# Fitting a nanobody to a bacterial Trm112 family protein

A phenylalanine on a helix near the N terminus is the landmark of this site on the target, a bacterial Trm112 family protein. Beside it lie loops rich in isoleucine, leucine and proline, with a pair of aspartates at one edge.

Target sequence: MHTKDLFYASLICPITRMPLKLMSQDQVQAINDKINHRAIVTLQKQTVTEIFTNGLTTEDGRYFYRIDDDIPILLPDEAMMES

Starting nanobody: QVQLVESGGGLVQAGGSLRLSCAASGRTSDIAVVGWFRQAPGKEREIVGAIIWFSDSAYYADSVRGRVTISRDYAQNTVYLQMNSLKPEDTAVYYCAAALLGVGGSILTTEGYDYWGQGTQVTVSS

The two are predicted to dock like this:
């Protein structure tokens, strides 16, 4: 198991404290389609307008977090959700 | 099992620069992320930035982006926070923190870190 895989597998949601998992590209595309239709908001109810290429989600699919240059953006205020 | 010691704080004029150091000792082989946090008087501890130990990837909070650089000296188990163009609102106690590989966490909030330094005061005068 590579160090990077172990790192991502151990991450938790800053809001719910539940485990996170890497999103498949199909999942990322589905959320990006919703971003393009203004259907994704941050926890602060700001419309998300920027698509992303890699991300993490909760097991129940309620929260999404983008990964920027290998850095998971695990900030409560940057959490994305369906509106 | 991991000890962190910050150094390099002090008084500096607005527009100046300061480099903070975070020296790690103990069982450092398990460190996955080192974060820099700060706490201004009357405010909650907030992230400044973080570096992933096994790569050169670093995150910077919007309030410091472009003015701050995090780097590491792997041989010395030390992480640096270079701060430039300092402003009075950068006045705070600065902390380094470590998150271990395999333990888990939300690496950009205080709750994602198990080990903390004692803090070093940075004061920026106008």
């Amino acid at each position: 198991m590579h160090t990077k895989d172990l790192f991502y597998a151990s991450l938790i949601c800053p809001i719910t404290r539940m485990p996170l998992k890497l999103m498949s590209q199909d999942q990322v595309q589905a959320i990006n389609d919703k971003i393009n239709h203004r259907a994704i908001v941050t926890l602060q109810k700001q419309t998300v307008t920027e698509i992303f290429t890699n991300g993490l989600t909760t097991e129940d699919g309620r929260y999404f977090y983008r990964i920027d240059d290998d850095i998971p953006i695990l900030l409560p205020d940057e959490a994305m959700m369906e509106s | 099992q991991v000890q962190l010691v910050e150094s390099g704080g002090g008084l500096v004029q607005a527009g100046g620069s300061l480099r903070l150091s975070c020296a790690a000792s103990g069982r450092t082989s398990d460190i996955a992320v080192v974060g820099w946090f700060r706490q201004a008087p009357g405010k909650e501890r907030e992230i400044v930035g973080a570096i992933i130990w096994f790569s050169d990837s670093a995150y910077y909070a919007d309030s410091v982006r472009g003015r701050v650089t995090i780097s590491r000296d792997y041989a010395q188990n030390t992480v640096y926070l270079q701060m430039n163009s300092l402003k009075p609102e950068d006045t705070a106690v600065y902390y380094c923190a470590a998150a271990l590989l395999g333990v888990g966490g939300s690496i950009l909030t205080t709750e994602g870190y198990d080990y903390w330094g004692q803090g070093t005061q940075v004061t920026v005068s106008s």

Numbering runs sequentially along each chain, not by an antibody scheme, and residues are the nanobody's unless assigned to the target. Every structure and every change in binding here is computed, and none has been confirmed by measurement.

In the starting model, that phenylalanine, the target's F7, is surrounded by A32 and V33 of CDR1, I52 and F54 of CDR2, and L101 and I107 of CDR3. Each mutant is compared with the working design, the best so far, which at first is the starting nanobody.

## Y59→T and G105→P

Does Y59→T with G105→P make the nanobody bind better?

Result: No, predicted binding is far worse, and the pair is dropped. Y59 in CDR2 rests against the target's I71 and I73, while G105 in CDR3 grazes target S10, L11, I12 and L74. The mutant cannot be placed reliably on the target. Threonine may be too short to stand in for the ring, but either replacement could contribute.

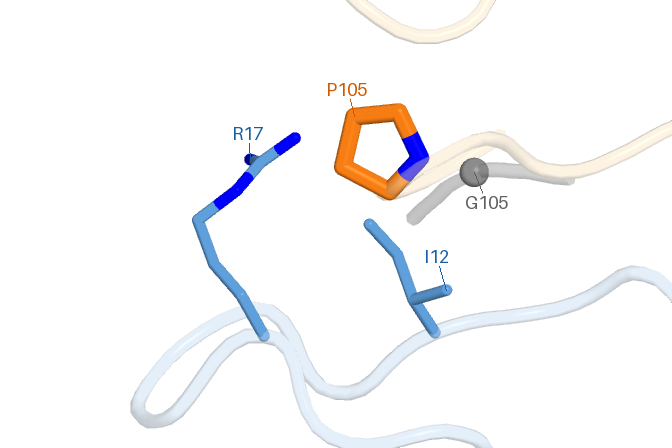
G105→P near target I12 and R17, with the old side chain in gray, the new one in orange and the target's residues in blue. These views use one predicted model apiece and draw its polar contacts as dashes; the text goes by what most predictions agree on, which may be fewer bonds.

## G105→P

Does G105→P alone leave affinity intact?

Result: No, predicted affinity drops, so glycine stays. Where glycine only brushes the target, P105 forms a backbone-to-backbone hydrogen bond with the target's I12. That gain does not explain the decline; perhaps the loop needs glycine's flexibility or small size.

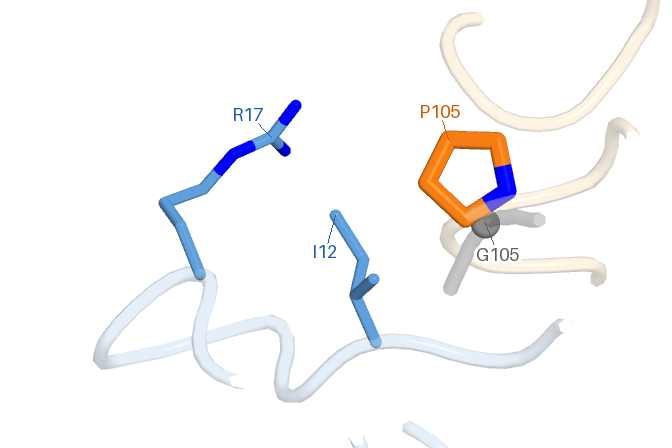
G105→P beside target I12 and R17.

## I52→L and L108→Q

True or false: the mutant with I52→L and L108→Q would outperform the working design.

Result: False, it is predicted to underperform badly and is set aside. I52 ordinarily lies against the target's F7 and I71, and L108 in CDR3 against target I73 and L75. No dependable binding geometry emerges afterward. A polar glutamine probably suits that greasy patch poorly, though its effect is not isolated.

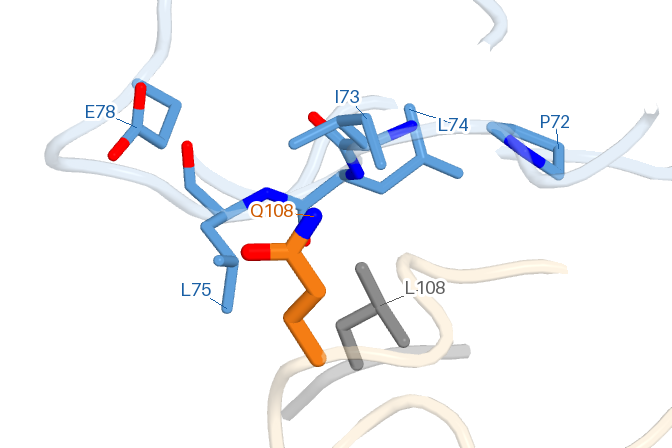
L108→Q, overlaid on the earlier design's pose, with target P72, I73, L74, L75 and E78.

## F54→L and L100→P

Should I expect F54→L with L100→P to boost binding?

Result: No, expect a steep decline; neither is kept. F54 covers T3, K4 and F7 on the target's helix, whereas L100 in CDR3 has no lasting contact. The mutant's position on the target is uncertain. Losing the ring, constraining CDR3 with proline, or both could be responsible.

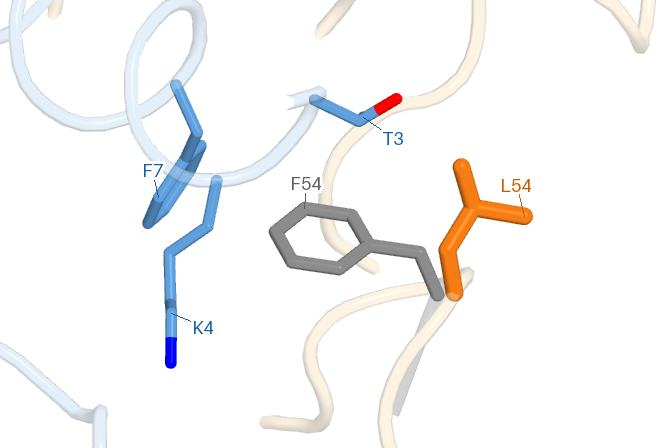
F54→L with target T3, K4 and F7.

## I52→L

If I52→L were the only difference from the working design, would binding remain the same?

Result: No, it is predicted to decrease sharply, so I52 stays. Isoleucine touches both F7 and I71 of the target, and with leucine no convincing complex forms in the model. The two side chains match in size and differ in where they branch, which suggests that shape matters here as well as hydrophobicity.

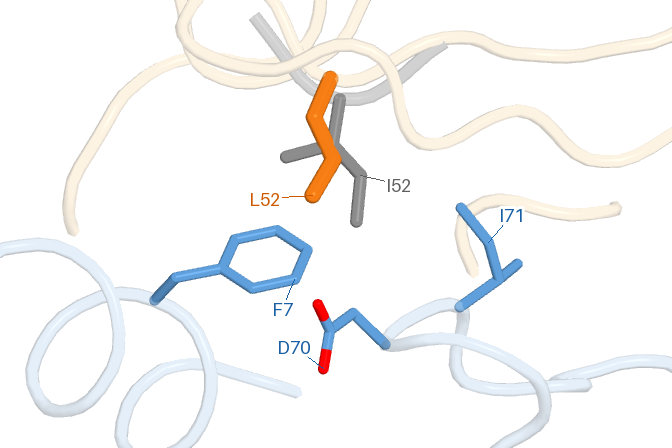
I52→L, overlaid on the earlier design's pose, with target F7, D70 and I71.

## A58→T and A99→K

Does A58→T with A99→K make the nanobody bind better?

Result: Yes, predicted binding goes up, and both replacements enter the working design. Position 58 in CDR2 only grazes the target's I71, before and after. In CDR3, A99 has no stable contact, but the longer lysine reaches the target's S10 and hydrogen-bonds to it. That bond is a plausible reason, although neither replacement is tested alone.

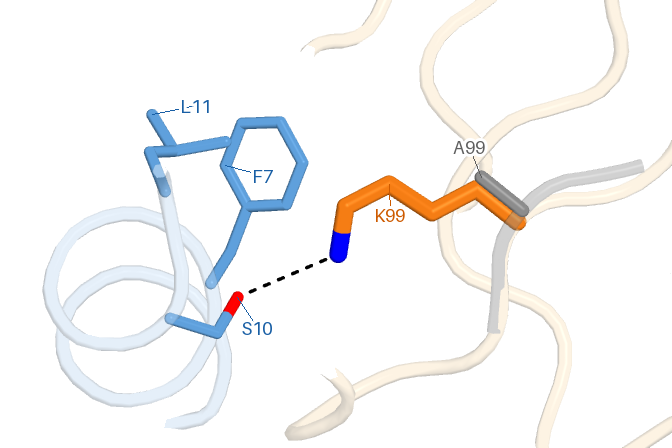
A99→K with target F7, S10 and L11.

## F54→S and S57→T

Do F54→S and S57→T leave affinity intact?

Result: No, predicted affinity falls steeply, and both are discarded. F54 lies on the target's helix, while S57 in CDR2 bonds to the backbone of target D69 and leans on target I71. The mutant has no trustworthy placement. Serine removes much of the packing surface at 54, and threonine's extra methyl might crowd 57, but their effects cannot be separated.

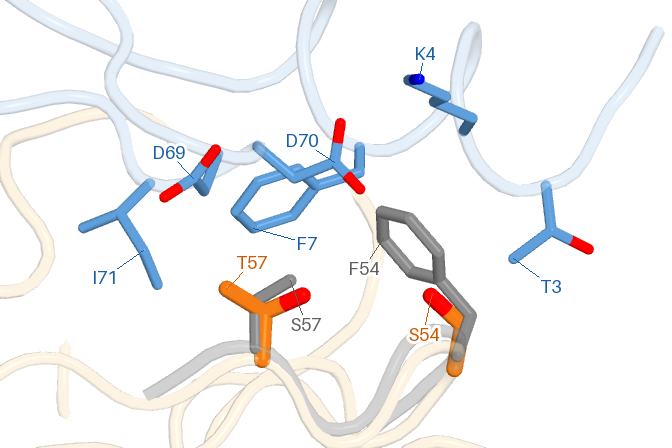
F54→S and S57→T, overlaid on the earlier design's pose, with target T3, K4, F7, D69, D70 and I71.

## L100→P and V103→T

True or false: the mutant with L100→P and V103→T would outperform the working design.

Result: False, it is predicted to underperform and is not kept. Position 100 lacks a steady contact either way. V103 in CDR3 skims the target's S10, and T103 makes a backbone hydrogen bond to it. However, K99 and the G105 backbone both lose their bonds to that serine, so the loop may be rearranging at a net cost.

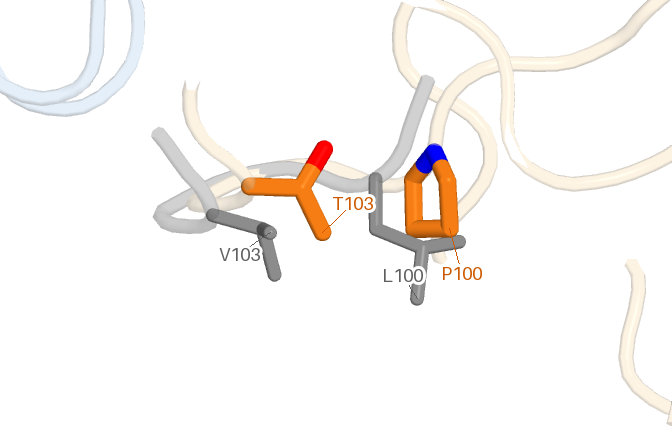
V103→T and L100→P, with no target residue near enough to be drawn.

## I52→L and I107→A

Should I expect I52→L with I107→A to boost binding?

Result: No, expect a large decline; both isoleucines stay. Each touches the target's F7, with I52 also meeting target I71 and I107 meeting target P72. The mutant finds no clear docking position. I52→L is already very damaging alone, so this says little about alanine at 107.

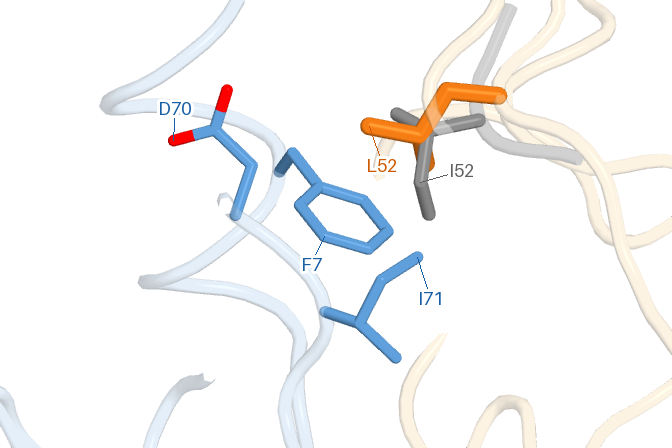
I52→L, superposed on the earlier design's pose, near target F7, D70 and I71.

## F54→K

If F54→K were the only difference from the working design, would binding remain the same?

Result: No, it is predicted to decrease greatly, so F54 is retained. The ring sits against the target's T3, K4 and F7, whereas the lysine mutant cannot be positioned with confidence. Lysine lacks a flat packing face, and its positive charge may be unwelcome beside target K4.

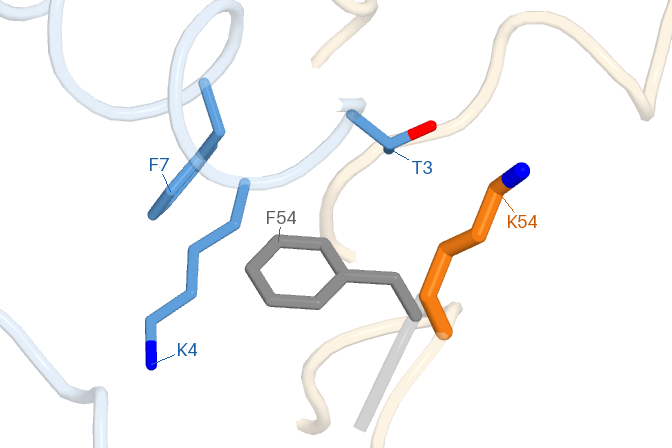
F54→K, overlaid on the earlier design's pose, with target T3, K4 and F7.

## S106→V

Does S106→V make the nanobody bind better?

Result: Yes, predicted binding rises, and V106 joins the working design. Going into this mutant, S106 in CDR3 touches the target's L74 and hydrogen-bonds to its backbone. Valine gives up that bond but nestles against both P14 and L74 of the target, nonpolar neighbors that probably suit its methyl groups.

Elsewhere, S55 in CDR2 gains a hydrogen bond to target D70, and K99 loses its bond to target S10. The lysine's bond therefore seems dispensable.

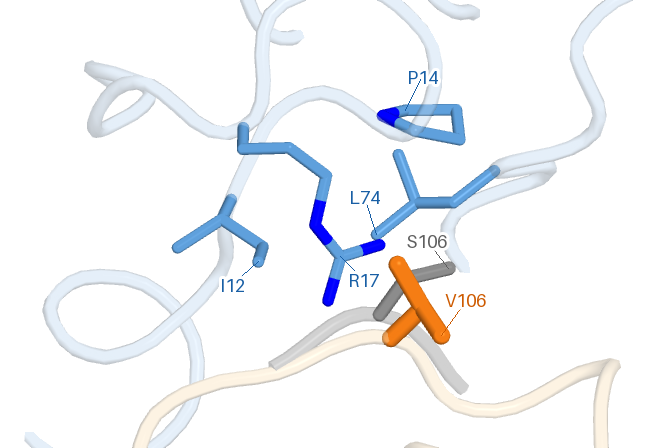
S106→V with target I12, P14, R17 and L74.

## F54→I

Does F54→I leave affinity intact?

Result: No, predicted affinity drops, and phenylalanine stays. Isoleucine keeps contact with the target's T3 and K4 but loses target F7, while the hydrogen bond to target D70 passes from S55 to S57. The decline is milder than with lysine, suggesting that a nonpolar side chain does part of the job and the aromatic ring supplies the rest.

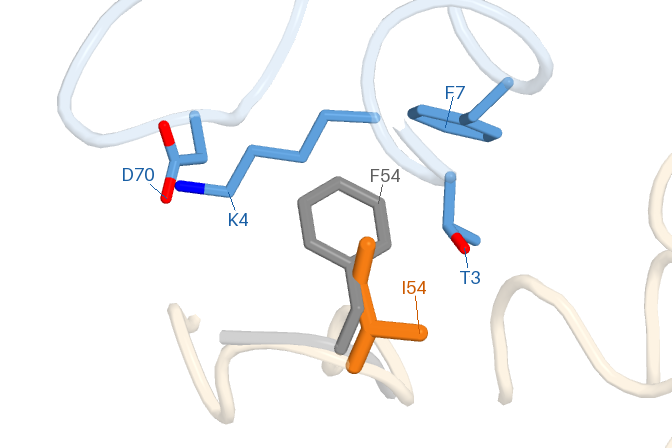
F54→I with target T3, K4, F7 and D70.

## S55→R and G102→L

True or false: the mutant with S55→R and G102→L would outperform the working design.

Result: False, it is predicted to fall far behind and is dropped. S55 bonds to the target's D70, and G102 in CDR3 lightly touches target S10. Arginine could in principle pair with the aspartate, but the mutant yields no reliable complex. Added bulk at either small residue may be the obstacle.

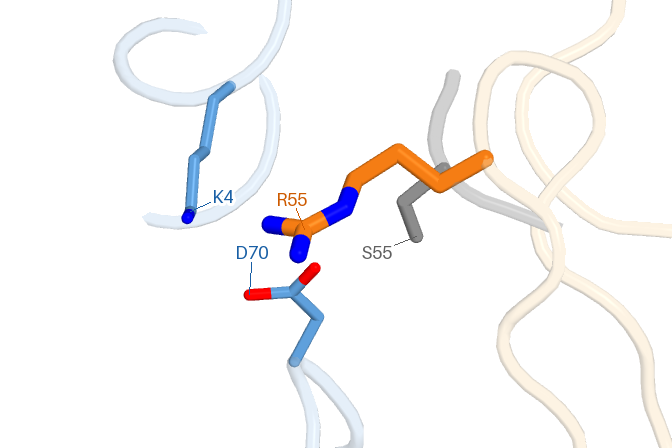
S55→R, overlaid on the earlier design's pose, with target K4 and D70.

## T58→P and I107→A

Should I expect T58→P with I107→A to boost binding?

Result: No, expect a severe decline; neither carries forward. Position 58 still just brushes the target's I71. I107 fits against target F7 and P72, whereas alanine loses the phenylalanine and only grazes target P72 and L74. That lost packing is a likely contributor, though proline could also disturb the CDR2 backbone.

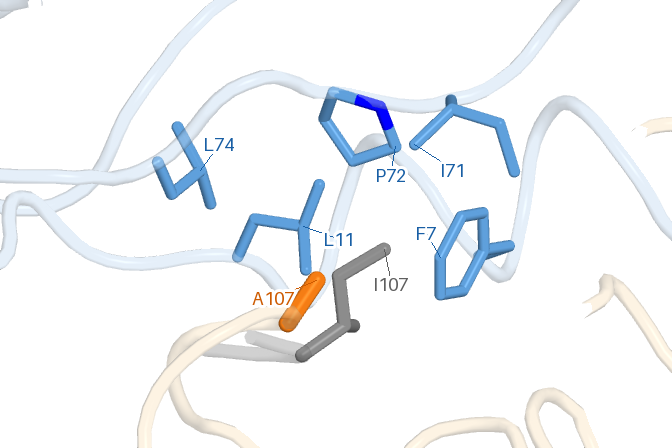
I107→A with target F7, L11, I71, P72 and L74.

## V106→G and I107→Y

If V106→G and I107→Y were the only differences from the working design, would binding remain the same?

Result: No, it is predicted to decrease steeply, and the pair is discarded. V106 meets the target's P14 and L74, and I107 the target's F7 and P72, but the mutant's contacts are too uncertain to describe. Glycine removes a packing side chain and tyrosine may overfill the adjacent space; either could matter.

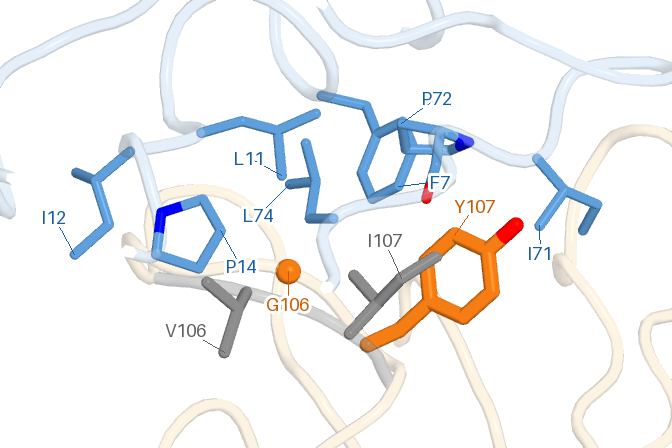
I107→Y and V106→G, overlaid on the earlier design's pose, with target residues including F7, P14, P72 and L74.

## S55→F and G105→D

Does S55→F with G105→D make the nanobody bind better?

Result: No, predicted binding is far worse, so neither is adopted. F55 trades serine's hydrogen bond to the target's D70 for packing against target K4 and D70. G105 pairs its backbone with those of target S10 and I12, while D105 keeps only the serine bond.

S57 gains a bond to target D70 and G104 a backbone bond to target S10, but F54 loses target K4 and L101 loses target T3. The new contacts apparently fail to offset a looser fit along the helix and adjoining loop, though neither replacement can be singled out.

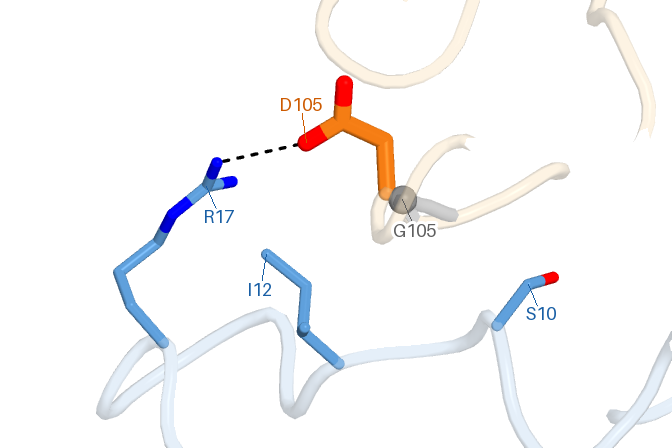
G105→D with target S10, I12 and R17.

## S57→E

Does S57→E leave affinity intact?

Result: No, predicted affinity drops sharply, and serine stays. S57 bonds to the backbone of the target's D69 and touches target I71; with glutamate, no credible arrangement appears. The longer, negative side chain cannot donate a hydrogen bond as serine does, and it is probably repelled by target D69 and D70.

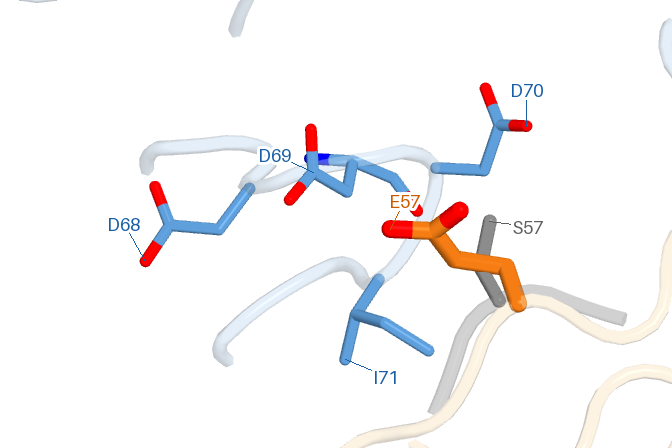
S57→E, overlaid on the earlier design's pose, with target D68, D69, D70 and I71.

## Which design comes out best?

The best design carries A58→T, A99→K and S106→V. It is predicted to bind far better than the starting nanobody, and its interface is modelled with confidence.

Final sequence: QVQLVESGGGLVQAGGSLRLSCAASGRTSDIAVVGWFRQAPGKEREIVGAIIWFSDSTYYADSVRGRVTISRDYAQNTVYLQMNSLKPEDTAVYYCAAKLLGVGGVILTTEGYDYWGQGTQVTVSS

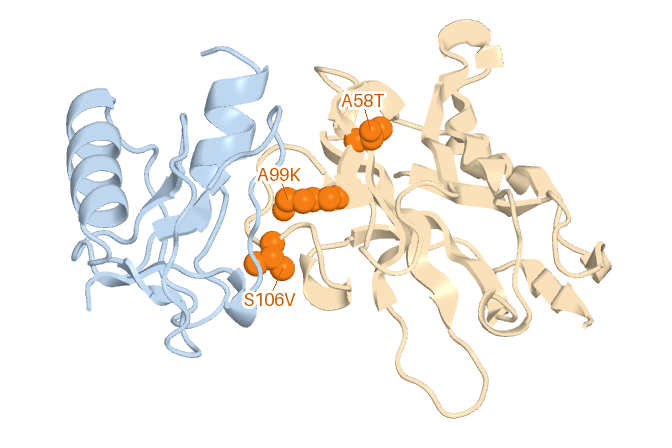
The whole final complex, with the target in pale blue, the nanobody in pale orange and the side chains that differ from the start as orange spheres.

## What does this target want from a binder?

The predictions favor a close-fitting nonpolar collar around the target's F7, built from A32, V33, I52, F54, L101 and I107. Single replacements support isoleucine over leucine at 52, and phenylalanine over isoleucine or lysine at 54. The case for isoleucine at 107 rests on paired replacements.

Along the target's loops, they favor more hydrophobic packing: valine at 106 against target P14 and L74 and, less certainly, Y59 and L108 over target I71, I73 and L75. Small residues appear to suit the polar contacts, with S55 and S57 at the target's aspartates and G105 pairing with the target's backbone at S10 and I12. T58 and K99 are supported only as a pair.

The predictions argue against a positive charge at 54, a negative charge at 57 and proline at 105. They also caution against judging a replacement by one new hydrogen bond, since preserving the fit around the target's F7 appears to matter more.